Biochemist: Which surface of this Ignavibacteria chorismate mutase does the antibody Fv cover?

Structural biologist: A loop and the helical stretches around it. Every structure and binding outcome here is computed, not measured.

Biochemist: The target sequence is: MLSVKKYEDIHKLSDEEKLLLLRKCRKRIDLFDKILVYILNKRTDVAVLIGRVKISLGQPIYSPDRERDVSEKINRSNKGPLSRESLDRIYERILDESRSTQKAESSKINAK

The starting Fv is: VH: QVQLLESGAVLARPGTSVKISCKASGFDFTKYFIHWVKQRPGQGLEWIGGNLAALGDTMYDPKFQGRVTITADTSTSTVFMELSSLRSEDTAVYYCARIMTPDGGYWGQGTLVTVSS VL: DIQMTQSPSSLSASVGDRVTITCKASQDVWIGLSWYQQKPEKAPKSLIYYINRLYDGVPSRFSGSGSGTDYTLTISSLQPEDFATYYCLQGYMAPVTFGGGTKVEIK

The two are predicted to dock like this:
């Protein structure tokens, strides 16, 4: 139960309690980082597949209107503490790197 | 055989609207992105937009957004492009096309729109 | 927007010559690069999709190559029926954009 509200007055903890709390927080962050890496790669796999499907139907892969829709959807899900501004910057990078990963793929769609 | 057949030439006055049809035969057009392309006399090709009817995805070049509407009627296998507030620079041949697809690339014959006062 | 810069704007060549047309994109367009042929008063004809894949019925003297931002259409032995204007197109990112065209004149 690691919460910023629970530990607002960190100075009331002993040195041992502070060290234990720090170790718990580090373990929690490490777990979240593993989950983030897993989810980002799964999202990227889907994004690459979408791009392959779109191009096979003659549809442009990237559209400013669709990316605006994605931004609006993620911000409706945002409950903090990240600001809307911070979340938009993070997703801009996620989308850019998904496109870079797609472009690194060879031309493997055209099989007869 | 795959064919895209466009409606006939149009003579229009400035400020009016035109609606061009593109009838698809020989394939299920709803599964492909159908493009619309403009070509002014003696000029190159310019993309207007397109539509993937099965998913309801419609895209426009910002230069035409607000004046162009692309729709589809699946019951008649027809895609439409309507251009409003016509100007003299809208005088052009308008093509519908299924392009960039591995199983074939197809163009309508083109529809000449002439805008004159 | 991705700009497509096509060169040369025109060229003259003899029957049997090797012709090379270049298209440069302002950014990487992946495999979304295609080539079209247009004769006067006619609709465009699709030649090549995915950079280098020929459509059925397109003569084998046509070939495409390139990656990233630099793309080339090659006609290995120019024929009289190849008099036309050629366009590249990127279909990776909306708005879809064409090159300015290359008029090939046979002399």
């Amino acid at each position: 139960m690691l919460s910023v509200k629970k530990y607002e007055d960190i100075h009331k903890l002993s040195d041992e309690e502070k060290l234990l709390l720090l170790r718990k927080c580090r373990k929690r962050i490490d777990l979240f980082d593993k989950i983030l890496v897993y989810i980002l790669n799964k999202r990227t796999d889907v994004a690459v597949l979408i791009g392959r499907v779109k191009i096979s139907l003659g549809q442009p892969i990237y559209s400013p209107d669709r990316e605006r829709d994605v931004s609006e959807k993620i911000n409706r899900s945002n409950k903090g503490p990240l600001s809307r501004e911070s979340l938009d910057r993070i997703y801009e990078r996620i989308l850019d790197e998904s496109r870079s990963t797609q472009k690194a793929e060879s031309s493997k769609i055209n099989a007869k | 055989q795959v064919q895209l057949l466009e409606s006939g030439a149009v003579l229009a006055r400035p400020g009016t609207s035109v609606k061009i049809s593109c009838k698809a035969s020989g394939f299920d057009f709803t599964k492909y992105f159908i493009h619309w392309v403009k070509q002014r006399p003696g000029q190159g090709l310019e993309w207007i937009g397109g539509n993937l009817a099965a998913l309801g995805d419609t895209m426009y070049d910002p230069k035409f957004q607000g004046r162009v509407t692309i729709t589809a009627d699946t019951s008649t296998s027809t895609v439409f492009m309507e251009l409003s507030s016509l100007r003299s620079e809208d005088t052009a041949v308008y093509y519908c096309a299924r392009i960039m697809t591995p199983d074939g690339g197809y163009w309508g014959q083109g529809t000449l729109v002439t805008v004159s006062s | 927007d991705i700009q497509m810069t096509q060169s040369p704007s025109s060229l003259s060549a003899s029957v049997g010559d090797r012709v090379t047309i270049t298209c440069k994109a302002s950014q990487d367009v992946w495999i979304g690069l295609s080539w079209y042929q247009q004769k006067p008063e006619k609709a465009p004809k699709s030649l090549i999709y995915y950079i280098n894949r020929l459509y059925d019925g397109v003569p084998s003297r046509f070939s495409g190559s390139g990656s990233g931002t630099d793309y080339t259409l090659t006609i290995s032995s120019l024929q009289p029926e190849d008099f036309a204007t050629y366009y590249c197109l990127q279909g990776y990112m909306a708005p879809v954009t064409f090159g300015g065209g290359t008029k090939v004149e046979i002399k």

Numbering is sequential along each chain. HC and LC mark the antibody's heavy and light chains, and unmarked residues are the target's.

HC Leu52 grazes Leu57 and Gln59, HC Asp57 hydrogen-bonds to Gln59, and LC Asp28 packs against Lys103 with a backbone hydrogen bond. Would a design with HC p.Leu52Ile, HC p.Asp57Leu and LC p.Asp28Trp be preferred?

Structural biologist: No, the parent sequence, our best so far, is predicted to bind better. The new residues pack against Leu57, Gln59 and Gln102/Lys103 respectively, but perhaps cannot repay both lost hydrogen bonds.

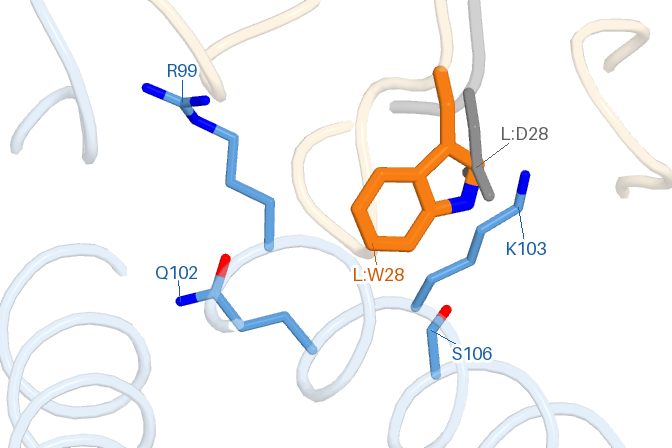
LC p.Asp28Trp near Arg99, Gln102, Lys103 and Ser106, with the old side chain gray, the new orange and target residues blue. The close-ups each come from a single predicted structure, whose polar contacts are dashed; the text goes by what most predictions agree on, which may be fewer bonds.

Biochemist: LC Gly32 skims Ile55, and LC Gly91 skims Gln59 through Ile61. Do LC p.Gly32Asp and LC p.Gly91Ala, with HC p.Leu52Glu, tighten or loosen the modelled complex?

Structural biologist: They loosen it. None makes a firm contact, and HC packing on Ser56 and Gly58 is lost. Carboxylates may suit these greasy neighbours poorly.

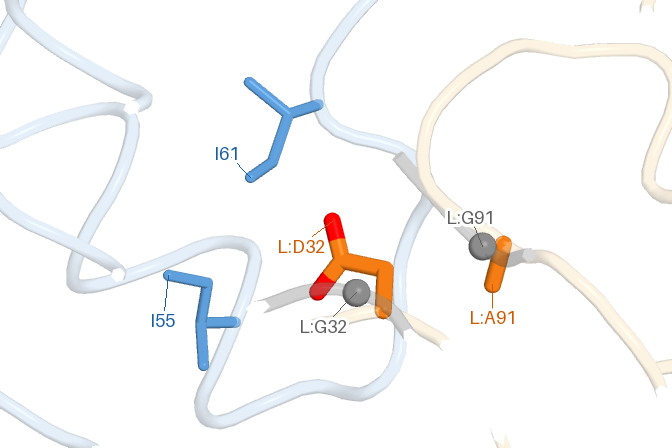
LC p.Gly91Ala and LC p.Gly32Asp with Ile55 and Ile61.

Biochemist: HC Phe33 lies on Gly58 through Pro60, backbone-bonded to Leu57, and LC Met93 rests on Tyr62. Do HC p.Phe33Tyr, HC p.Leu52Ile and LC p.Met93Glu raise, lower or preserve binding?

Structural biologist: They roughly preserve predicted binding, so the parent sequence stays. HC Tyr33 and LC Glu93 reproduce the old contacts, while HC Ile52 gains Leu57 and HC Met59 loses Gln59, possibly an even trade.

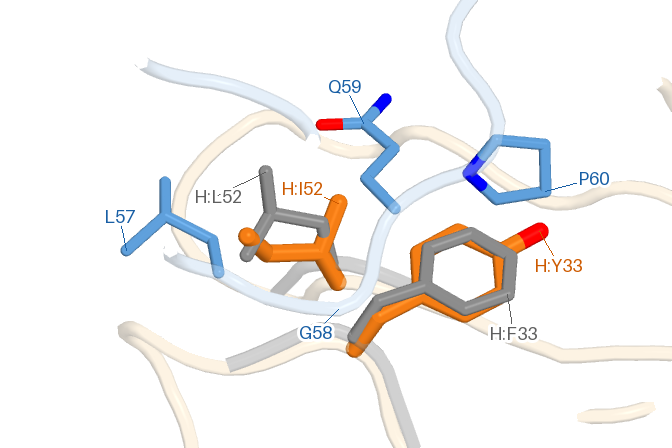
HC p.Phe33Tyr and HC p.Leu52Ile beside Leu57 through Pro60.

Biochemist: What is the net effect of LC p.Gly32Phe alone, where glycine hardly reaches Ile55?

Structural biologist: A predicted loss. The ring packs against Ile55, Ile61 and Ser106, but may displace its neighbours: LC Trp30 leaves Ile55, and LC Asp28 stops packing on Lys103.

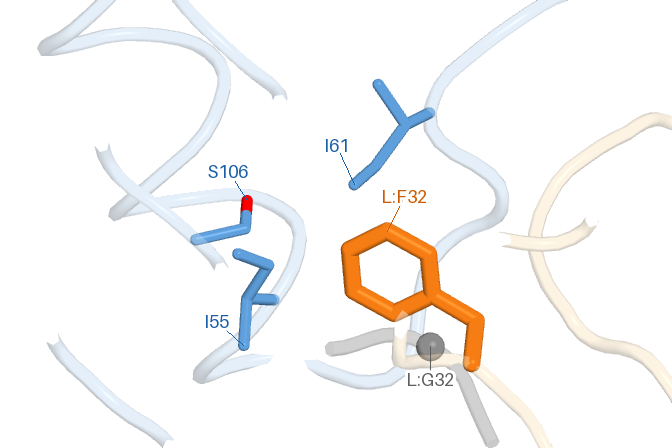
LC p.Gly32Phe with Ile55, Ile61 and Ser106.

Biochemist: HC Ile99 only brushes Gly58. Is binding better or worse after HC p.Ile99Leu?

Structural biologist: Neither, it should be similar. Leucine is equally peripheral, which probably explains the tolerance.

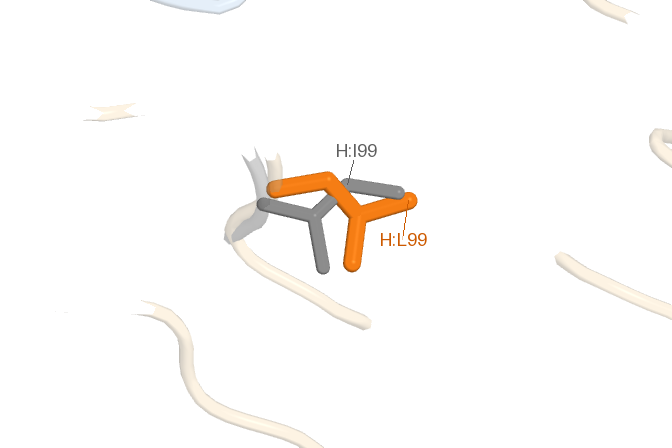
HC p.Ile99Leu, with no target residue close enough to draw.

Biochemist: LC Asp28 holds Lys103, LC Gly91 skims the loop, and framework LC Tyr49 has no steady contact. Would you expect LC p.Asp28Leu, p.Tyr49Ile and p.Gly91Ser to loosen the hold?

Structural biologist: Yes, the model has it loosening. LC Leu28 packs on Lys103 without the backbone hydrogen bond, one possible cause. The other two add no contacts.

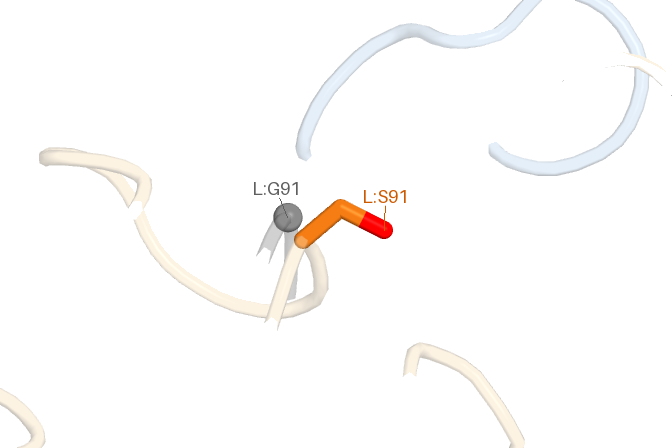
LC p.Gly91Ser, with no target residue close enough to draw.

Biochemist: HC Asp57 hydrogen-bonds to Gln59. Would HC p.Asp57Glu be preferred?

Structural biologist: No, neither version is predicted to bind better. The longer acid keeps that bond, so length seems to matter little.

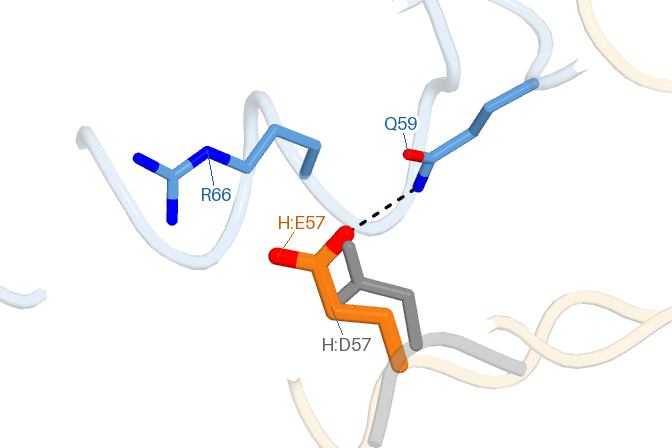
HC p.Asp57Glu near Gln59 and Arg66.

Biochemist: LC Tyr92 packs on Ile61 and Lys103, pairing its backbone with Ile61 and Tyr62. HC Leu52 and LC Gly32 make only glancing contacts. Do HC p.Leu52Val, LC p.Gly32Phe and LC p.Tyr92Trp tighten or loosen things?

Structural biologist: They tighten the modelled complex, and this becomes the parent sequence. HC Val52 packs on Leu57, LC Phe32 on Ile55, Ile61 and Ser106, and LC Trp92 adds Tyr62 and Arg99. Since the phenylalanine hurts alone, its value apparently depends on its partners.

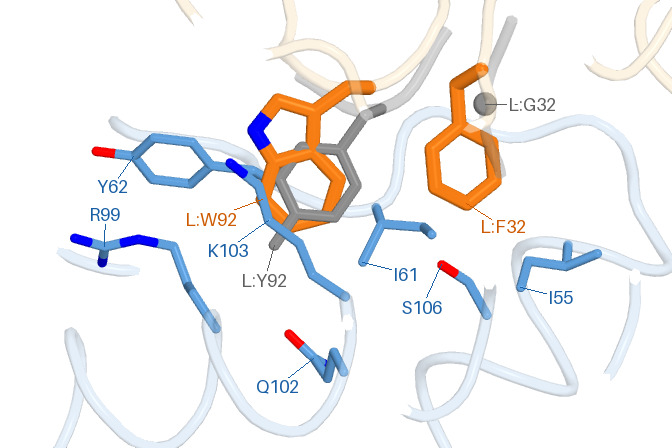
LC p.Tyr92Trp and LC p.Gly32Phe among Ile55, Ile61, Tyr62, Arg99 and Lys103.

Biochemist: Given those contacts, and HC Ile99 brushing Gly58, consider HC p.Val52Ile, HC p.Ile99Pro and LC p.Trp92Tyr. Is binding raised, lowered or preserved?

Structural biologist: Sharply lowered, in the prediction. HC Ile52 keeps Leu57, but LC Tyr92 misses Arg99 and Lys103, and HC Pro99 and HC Met100 lose Gly58. Proline may distort the antibody loop.

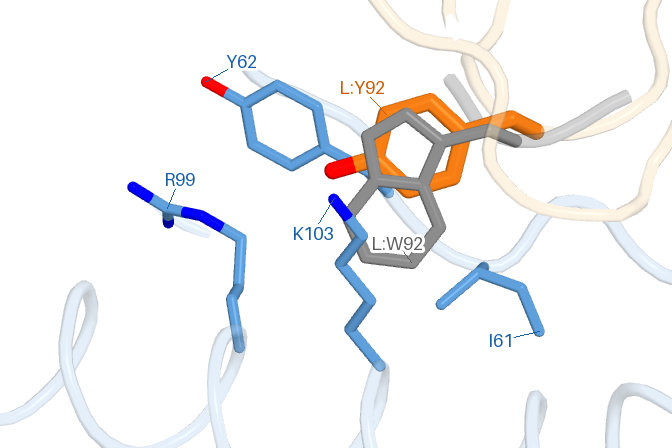
LC p.Trp92Tyr with Ile61, Tyr62, Arg99 and Lys103.

Biochemist: What is the net effect of LC p.Trp92Tyr alone, replacing the ring that spans Ile61, Tyr62, Arg99 and Lys103?

Structural biologist: Essentially none is predicted, and tryptophan stays. Tyrosine keeps the backbone bonds and packing with Ile61 and Tyr62, which seems sufficient. That points to the HC mutations for the previous drop.

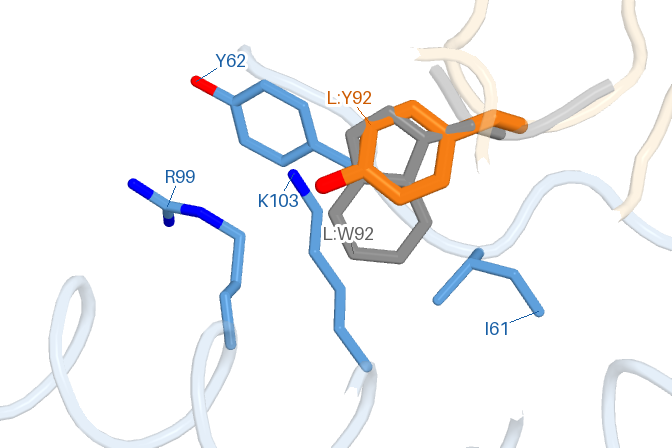
LC p.Trp92Tyr alone, beside Ile61, Tyr62, Arg99 and Lys103.

Biochemist: HC Phe33 lies on Gln59 and Pro60, LC Trp30 on Lys103, and LC Phe32 on Ile55, Ile61 and Ser106. Better or worse after HC p.Phe33Tyr, LC p.Trp30Tyr and LC p.Phe32Met?

Structural biologist: Worse, the model suggests. Both tyrosines retain the old contacts, but LC Met32 misses Ser106, and LC packing on Arg99 and Pro64 disappears. Methionine may fill the space less well.

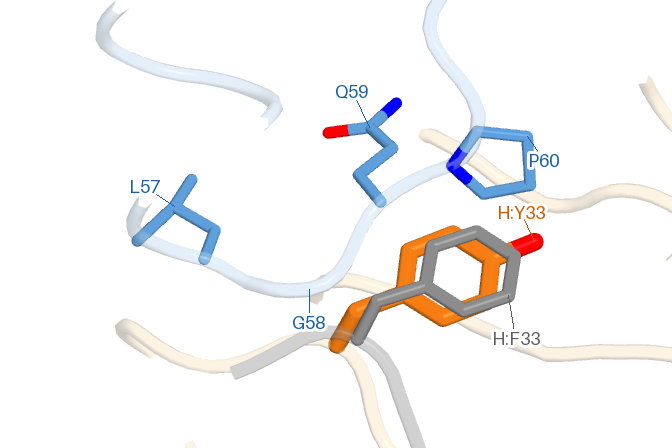
HC p.Phe33Tyr against Leu57 through Pro60.

Biochemist: HC Phe33 and HC Met59 both cover Gln59 and Pro60, while LC Asp28 now just grazes Lys103. Would HC p.Phe33Trp, HC p.Met59Ile and LC p.Asp28Tyr loosen the hold?

Structural biologist: Yes, predicted binding falls steeply. HC Trp33 keeps its contacts, but HC Ile59 abandons both residues and LC Tyr28 has no steady partner. Uncovering the loop may contribute, though no mutation is isolated.

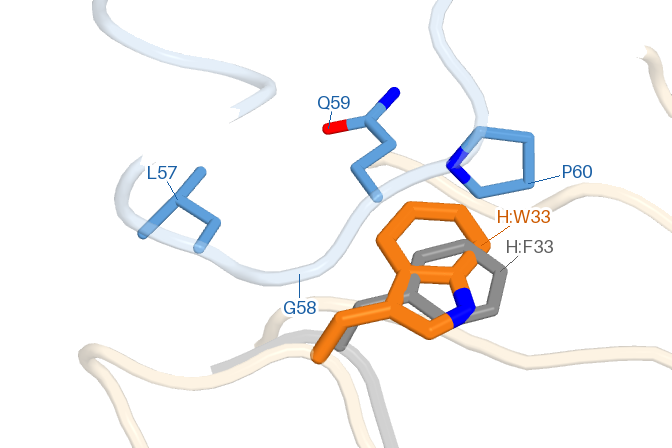
HC p.Phe33Trp against Leu57 through Pro60.

Biochemist: LC Trp92 has Arg99 and Lys103 among its contacts. Would LC p.Trp92Glu be preferred?

Structural biologist: No, the parent sequence is predicted to bind better. Glutamate keeps the backbone bonds and forms a salt bridge with Lys103, but stops packing on Ile61, Tyr62 and Arg99. An aromatic ring seems worth more here than a charge pair.

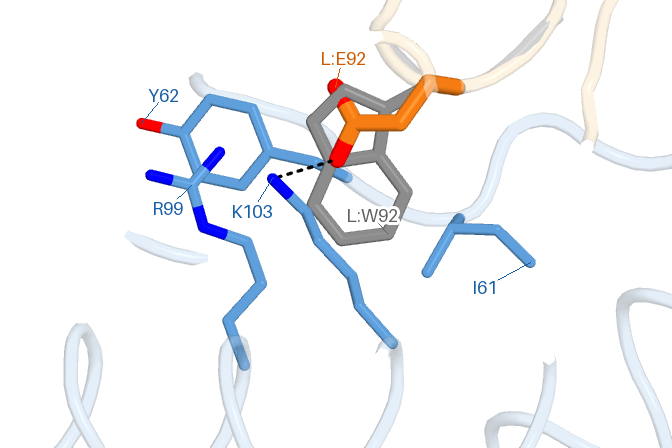
LC p.Trp92Glu with Ile61, Tyr62, Arg99 and Lys103.

Biochemist: LC Trp30 packs on Lys103. Does LC p.Trp30Asp tighten or loosen the modelled complex?

Structural biologist: It tightens it, giving a new parent sequence. Aspartate still touches Lys103 and adds hydrogen bonds to Ser106 and Ser107. A small acceptor probably suits this polar helix face better than a bulky ring.

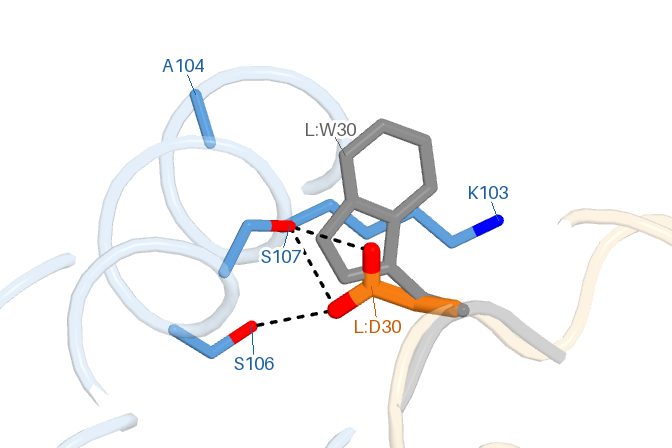
LC p.Trp30Asp beside Lys103, Ala104, Ser106 and Ser107.

Biochemist: HC Lys31 grazes Leu57, HC Phe33 holds Leu57 and Gln59, and LC Trp92 bridges loop and helix. Do HC p.Lys31Phe, HC p.Phe33Arg and LC p.Trp92Tyr raise, lower or preserve binding?

Structural biologist: They greatly lower predicted binding. The model cannot place the antibody reliably, so contacts offer no explanation. The tyrosine is tolerated in the earlier parent sequence, making the HC mutations likelier causes.

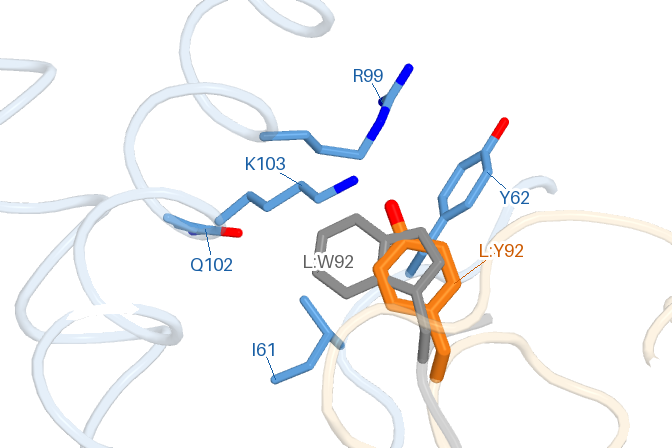
LC p.Trp92Tyr with Ile61, Tyr62, Arg99, Gln102 and Lys103.

Biochemist: LC Phe32 touches Ile55, Ile61 and Ser106. What is the net effect of LC p.Phe32Leu?

Structural biologist: A computed loss of binding. Leucine keeps both isoleucines but misses Ser106, as methionine does, and LC Asp30 loses its bond to Ser107. The ring's reach may steady this region.

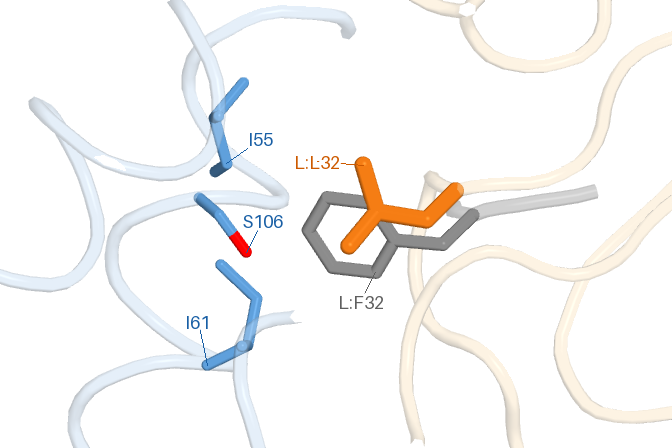
LC p.Phe32Leu with Ile55, Ile61 and Ser106.

Biochemist: LC Met93 packs on Tyr62 and Pro64. Better or worse after LC p.Met93Trp?

Structural biologist: Worse, as modelled. Tryptophan adds Glu67 and Arg99, but hydrogen bonds from LC Asp28 to Lys103 and LC Asp30 to Ser107 vanish. Its bulk may shift the LC along the helix.

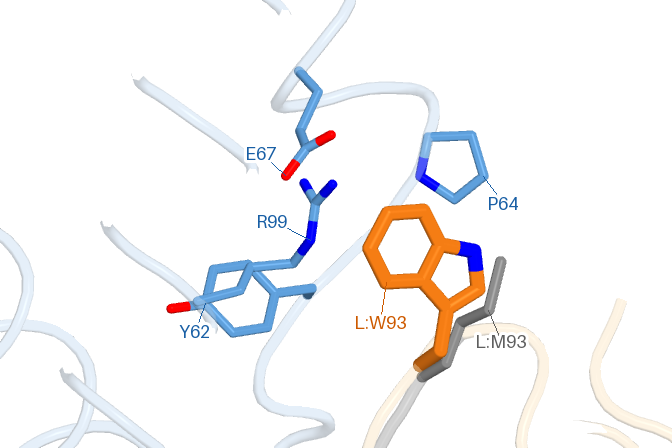
LC p.Met93Trp with Tyr62, Pro64, Glu67 and Arg99.

Biochemist: Which design is best overall?

Structural biologist: The one carrying HC p.Leu52Val and LC p.Trp30Asp, p.Gly32Phe and p.Tyr92Trp. It is predicted to bind far better than the start, with moderate confidence in the interface.

Its sequence is: VH: QVQLLESGAVLARPGTSVKISCKASGFDFTKYFIHWVKQRPGQGLEWIGGNVAALGDTMYDPKFQGRVTITADTSTSTVFMELSSLRSEDTAVYYCARIMTPDGGYWGQGTLVTVSS VL: DIQMTQSPSSLSASVGDRVTITCKASQDVDIFLSWYQQKPEKAPKSLIYYINRLYDGVPSRFSGSGSGTDYTLTISSLQPEDFATYYCLQGWMAPVTFGGGTKVEIK

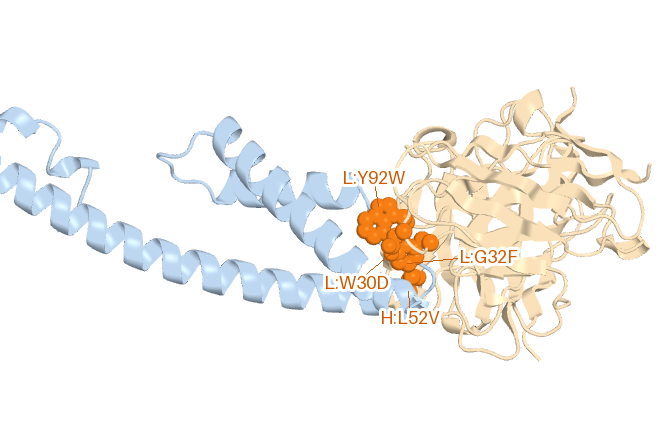
The whole complex, with the target pale blue, the binder pale orange and side chains differing from the start as orange spheres.

Biochemist: What does this target want from a binder?

Structural biologist: The predictions favor backbone hydrogen bonds along Leu57 through Tyr62, supplied by HC Phe33, LC Trp92 and LC Ala94. Around them, they favor aromatics at HC 33 and LC 92, an acid at HC 57 for Gln59, and HC Met59 over Pro60. LC Phe32 suits Ile55 and Ile61 in a design that also has HC Val52. The helix face at Lys103, Ser106 and Ser107 is best served by aspartates at LC 28 and 30.

They disfavor glutamate at LC 92, tryptophan at LC 93 and leucine replacing LC Phe32. HC Pro99, HC Arg33, HC Ile59 and hydrophobic residues at LC 28 are also suspect, though they appear only alongside other mutations. Extra contacts seem a poor bargain when they unseat existing ones.